# Tuning a minibinder against a Thauera tail protein

The target is a tail protein from Thauera sp., possibly a single domain of it.

Target sequence: MAEGDGLIYNILKGKLFQKQIDMENDTLKLALVTGYTPDIDTHVGYSDISGSELSGTGYTAGGAALANATVTIDTDNDKAYVDADNVTWAAIDAGTPSHAILYSDTATGKPLICYWELTTATNGGSYTLAFDSGGIIEAA

Starting binder: MSEKLTPEEYRALFEEYAAERGGRVIATEVKRADDDGNPIEFSATIEFDDGRRRQFVVVRARR

Structure prediction before any mutation:
Amino acid sequence: MAEGDGLIYNILKGKLFQKQIDMENDTLKLALVTGYTPDIDTHVGYSDISGSELSGTGYTAGGAALANATVTIDTDNDKAYVDADNVTWAAIDAGTPSHAILYSDTATGKPLICYWELTTATNGGSYTLAFDSGGIIEAA
Amino acid sequence: MSEKLTPEEYRALFEEYAAERGGRVIATEVKRADDDGNPIEFSATIEFDDGRRRQFVVVRARR
Repeated sequence: MAEGDGLIYNILKGKLFQKQIDMENDTLKLALVTGYTPDIDTHVGYSDISGSELSGTGYTAGGAALANATVTIDTDNDKAYVDADNVTWAAIDAGTPSHAILYSDTATGKPLICYWELTTATNGGSYTLAFDSGGIIEAA
Repeated sequence: MSEKLTPEEYRALFEEYAAERGGRVIATEVKRADDDGNPIEFSATIEFDDGRRRQFVVVRARR
């Protein structure tokens, strides 16, 4: 039972089948939240997490946009995955996030994609989420 | 795209970062590690030549 590693919201699965989210061309944003309890069934959009979002120096509500989001189709390993550049807040002092949450800022309803658990406080320096070499999310 | 790095490799990256900016790494901490001991959450405290100290954090966002 290893919680905290990139769990997907169920709304994402539906929005992908409906062609409502474009993982390469939507503006995808990574928001930092604290005191948040994820519910992958009932939390569907940014409005469900915005009340928990960090506030403080170096953090702008809505989070940081991903750059260079790319879908790779890996036929040798029977999967496809989404990757993007790492996200860095250069000088953030906004408390201690409990989660980073990815969502589409483009699609109607700003649907949630996935989240990661965080335990480390911000303290005025940089704070980087470095995406795993296996990608952000995977369909296998 | 991030690579799995050892605590020593993370420290070396932050030492390089600090040297370029007039600072030095004075402490590091592995806040959380995977089963193989590779950091998931890592911090480095850098002291700059003007005496400021800042914590720099890298989190490996695992799938």

All structures and binding changes described here are computed predictions, not experimental observations.

## The binder's third strand

The first mutant is F56W+V59E. Binder F56 rests on target G125 and S126, while V59 sits against target L118, Y127 and L129 and shares backbone hydrogen bonds with T128 and A130. The pair is predicted to be severely damaging, and no reliable bound structure emerges. Burying a charge among hydrophobic residues is a likely cause, though the tryptophan may contribute.

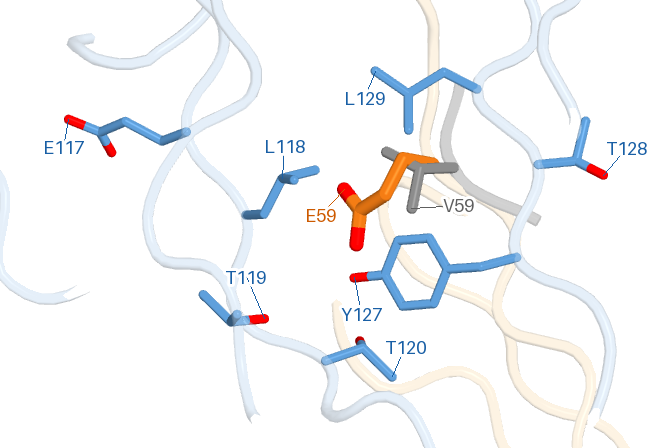
V59E, with the old side chain gray, the new one orange, and target residues including L118, Y127 and L129 blue. The close-ups each come from a single predicted structure, whose polar contacts are dashed; the text follows the consensus of the predictions, so the two can differ.

E41L+V59L+R62K changes the same valine along with E41, which hydrogen-bonds to target T119 and T120, and R62, which forms a salt bridge with target D5. The combination is predicted to be tolerated, but is not kept. The binder sits differently: L41 only grazes target E117, L59 meets target W116, L129 and F131, and K62 retains the salt bridge. New contacts may offset those lost.

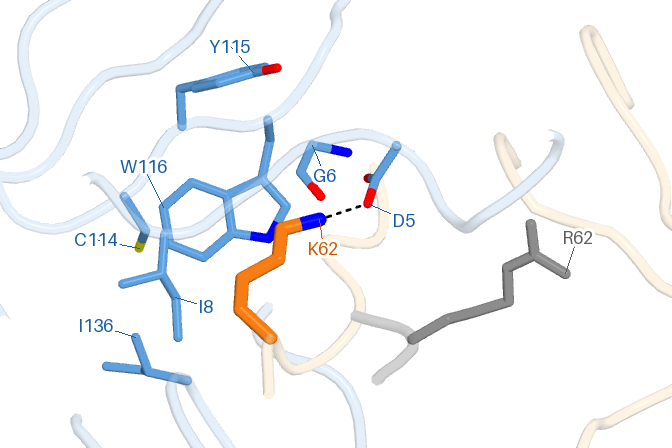
R62K near target D5, I8 and W116.

Q55L+V57P alters two residues that pair with the target's backbone, Q55 with target G125 and V57 with target S126 and T128. Predicted binding is far weaker, with no trustworthy placement. Proline lacks the amide hydrogen needed for strand pairing, making it the likelier culprit.

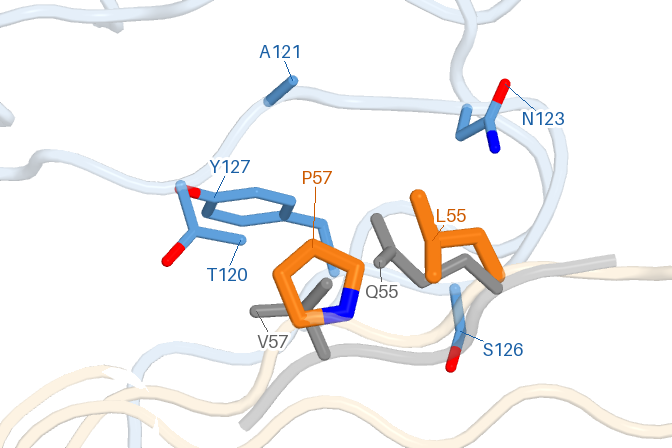
V57P and Q55L beside target N123, S126 and Y127.

V57R changes only that valine, whose side chain lies against target T120 and Y127. It is far inferior by the score and cannot be placed confidently. Arginine can still form backbone bonds, so its length, charge or lower strand preference is probably responsible.

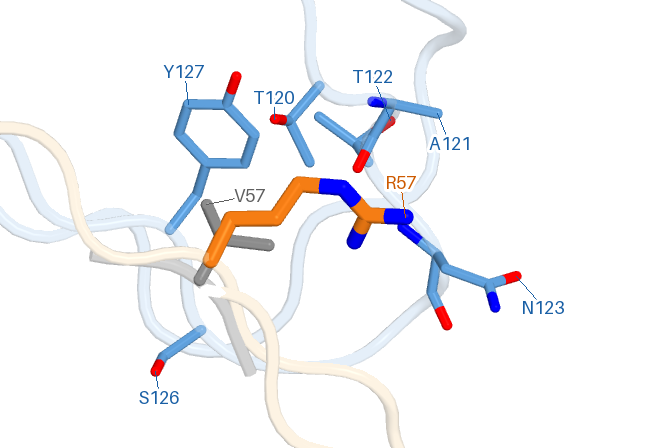
V57R beside target T120 and Y127.

## Around target T120

K31Q replaces a first-strand lysine that touches target T120. This mutant is predicted to bind more tightly and becomes the current lead. Q31 touches the same threonine, and binder S2 loses a backbone bond to target F131, so the contacts do not explain the gain.

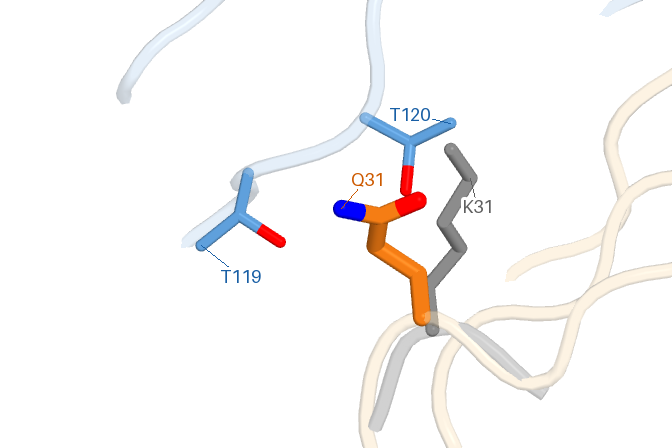
K31Q next to target T119 and T120.

G22D+V57R changes a loop glycine with no steady target contact and the valine facing target T120 and Y127. Predicted binding is much weaker than the current lead's, and the bound arrangement is uncertain. Given its earlier result alone, V57R probably suffices to explain this.

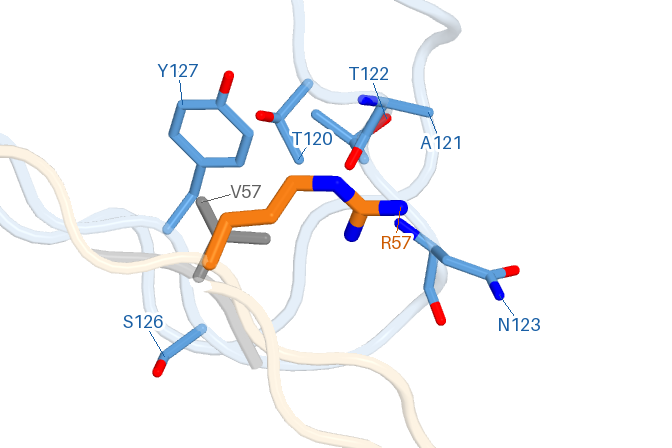
V57R with target T120, S126 and Y127.

## The binder's C-terminal tail

R63N removes an arginine that lies along target G135, I136 and I137 and forms a salt bridge with E138. Predicted binding is essentially unchanged, and the current lead stays. N63 touches only target I136, suggesting that this terminal salt bridge adds little.

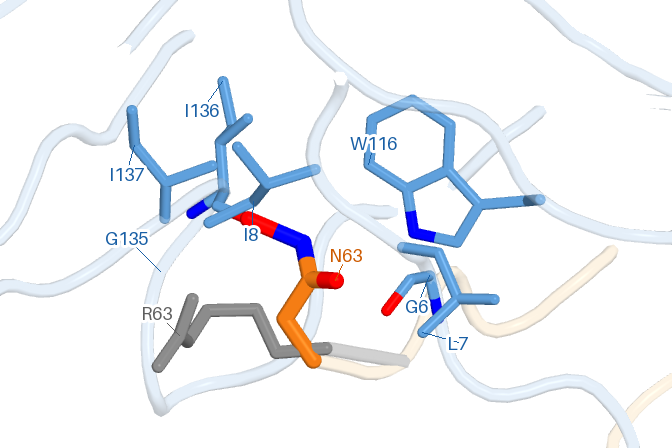
R63N near target G135, I136 and I137.

Next door, R62F replaces the arginine that pairs with target D5 and makes backbone bonds to G6 and W116. The substitution is predicted to be damaging. The binder shifts, setting F62 against target L7, I8, C114 and W116, while binder E41, Q55 and F56 each lose some packing. Accommodating the ring may pull the rest of the interface out of line.

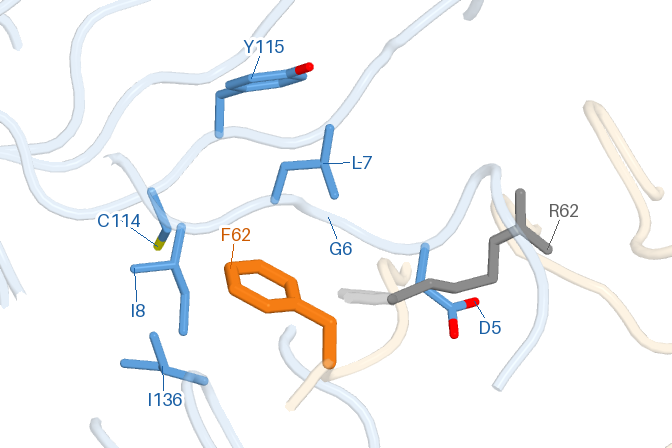
R62F among target D5, L7, I8 and C114.

## The binder's N-terminus and third strand

In E3N+Q55T, the old E3 hydrogen-bonds to target S133 but lies near the like-charged D132, and Q55 touches target N123. The mutant is superior by the score and becomes the current lead. N3 rests on target A130, and T55 keeps the backbone bond to target G125. Relief of charge repulsion or threonine's preference for strands could explain the gain, but neither substitution is tested alone.

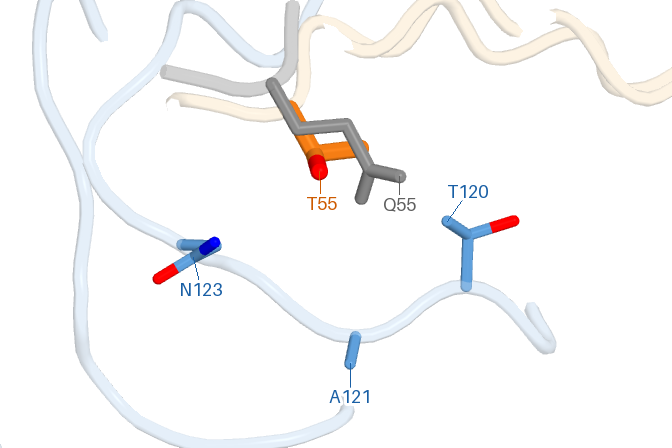
Q55T near target T120, A121 and N123.

V59P replaces the valine that contacts target L118, Y127 and L129 and pairs with T128 and A130. It is predicted to bind far more weakly, with no dependable complex. Proline probably breaks the backbone pairing.

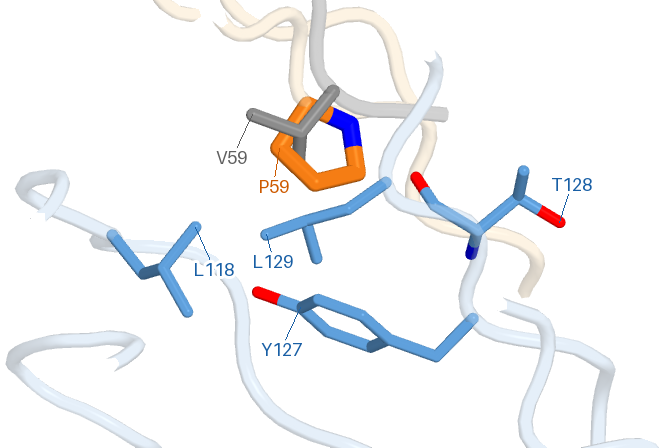
V59P beside target L118, Y127 and L129.

S2L changes a serine that just brushes target S133. It is predicted to be tolerated but is not adopted. L2 finds no steady contact, consistent with little being lost or gained.

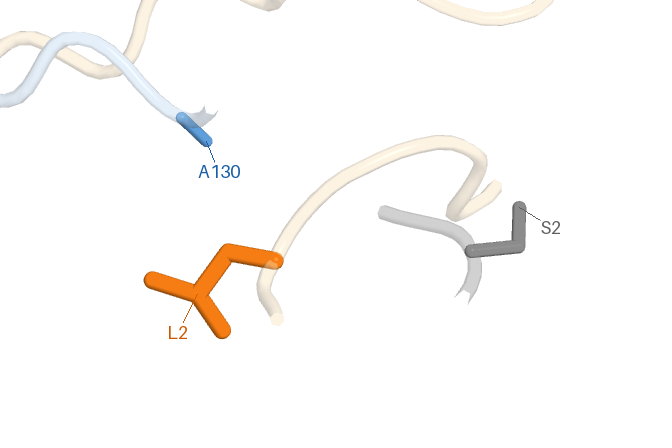
S2L near target A130.

S2L+K4Y+F56N repeats that substitution and also alters K4, which has no steady partner, and F56, which lies on target G125 and S126. Predicted binding is stronger, and all three enter the current lead. N56 hydrogen-bonds to the backbone and side chain of target S126, L2 reaches target A130 and D132, and Y4 makes no lasting contact. Asparagine plausibly suits this small polar patch, although its share of the gain is not isolated.

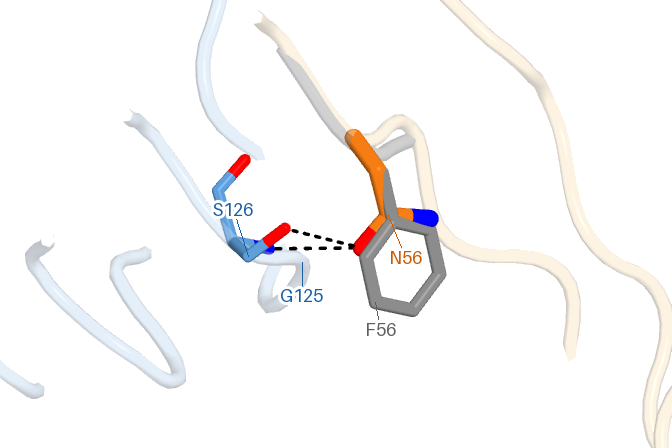
F56N beside target G125 and S126.

M1Q replaces a methionine resting on target D132. Predicted binding hardly moves, and M1 stays. Q1 only skims the aspartate, so this contact seems to matter little.

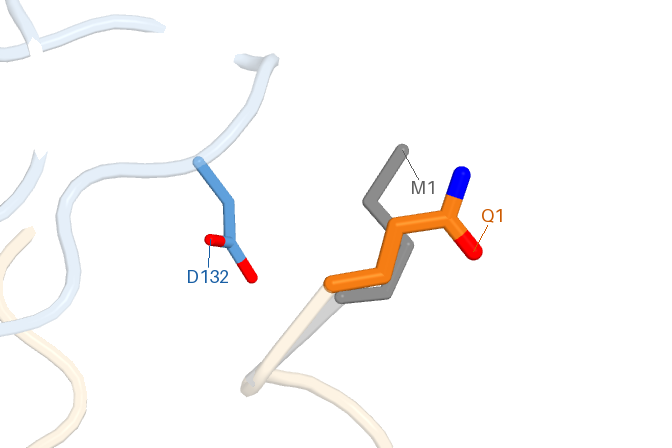
M1Q next to target D132.

## Along the paired strands toward target W116

I40T+V57S+R62K alters I40, which touches target E3 and G4; V57, against target T120 and Y127; and R62, now bonded to the backbone of target S133. The mutant is far inferior by the score. S57 keeps its backbone pairing but loses target T120, T40 has no steady contact, and K62 scarcely reaches target W116. Lost packing is a likely cause, suggesting that backbone bonds alone are insufficient.

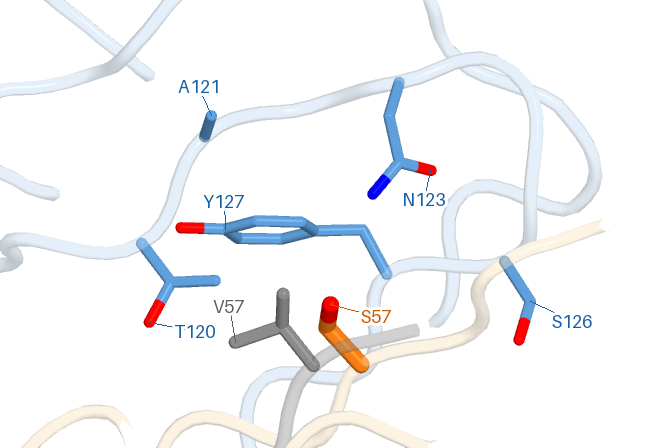
V57S beside target T120, S126 and Y127.

R54K+A61L changes R54, which lies on target G124, and A61, tucked against target W116, L129 and F131. The pair is predicted to be highly damaging. L61 retains those neighbors, but K54 makes only glancing contact, and binder N3, R32 and I40 lose interactions. The bulkier leucine may displace the binder, though losing the arginine could also matter.

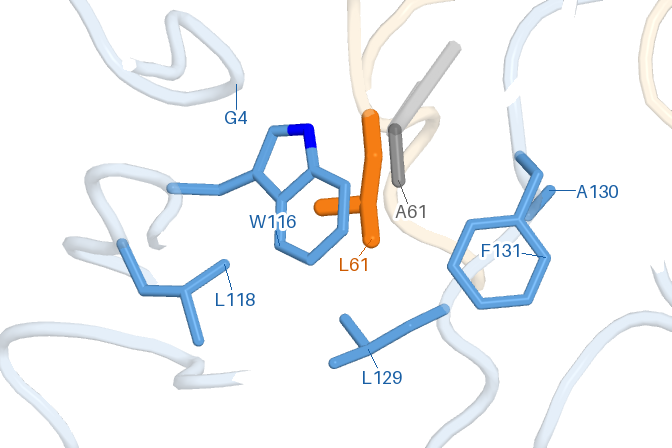
A61L among target W116, L129 and F131.

R54K+V57L+A61G revisits those two sites and the valine against target T120 and Y127. Predicted binding is much weaker, and the binder's position is unresolved. Leucine lacks valine's strand-favoring beta branch, and glycine gives up a packing methyl group, but the effects cannot be separated.

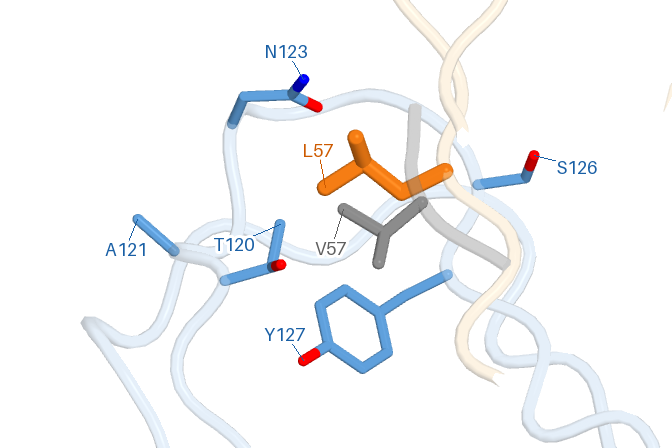
V57L beside target T120 and Y127.

N3F+V58K+A61L replaces N3, hydrogen-bonded to target A130 and D132; V58, resting on target T128; and the alanine beside target W116. This mutant is predicted to bind far more weakly and yields no credible complex. Both mutants carrying A61L fare badly, which suggests crowding without proving it.

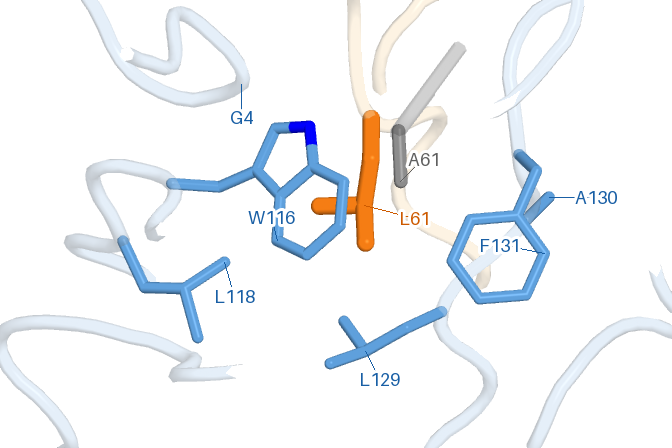
A61L with target W116, A130 and F131.

## What the target wants from a binder

The best design carries S2L+E3N+K4Y+K31Q+Q55T+F56N. It is predicted to bind far more tightly than the starting binder, with a confidently modelled interface.

Final binder: MLNYLTPEEYRALFEEYAAERGGRVIATEVQRADDDGNPIEFSATIEFDDGRRRTNVVVRARR

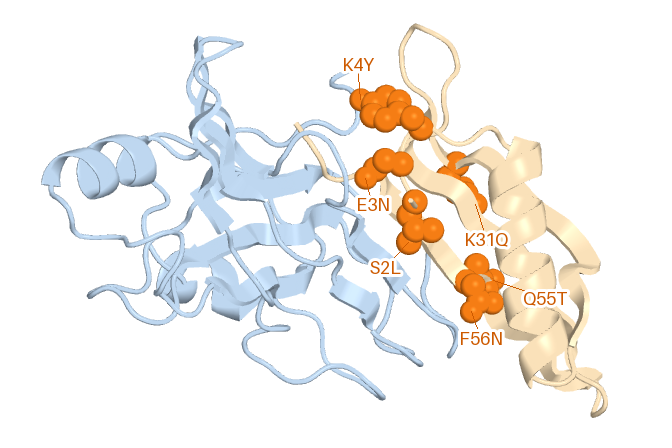
The final complex, with the target pale blue, the binder pale orange and side chains that differ from the start as orange spheres.

The predictions favor a binder strand that pairs with the backbone of target S126, T128 and A130. Along it, they favor valine at binder position 57, a hydrophobic residue at 59 and probably a small alanine at 61. Leucine at 59 is tolerated in a combination that repositions the binder.

Around this core, the favored design has neutral polar side chains at binder positions 3, 31, 55 and 56, although only Q31 shows its benefit alone. It keeps binder E41 bonded to target T119 and T120, and arginine is preferred to phenylalanine at binder position 62. Binder positions 1, 2 and 63 appear permissive.

The predictions argue against proline in the paired strand and arginine at binder position 57. With less certainty, because the evidence comes from combined substitutions, they also disfavor serine or leucine at 57, a buried charge at 59, extra bulk at 61 and an acidic side chain near target D132.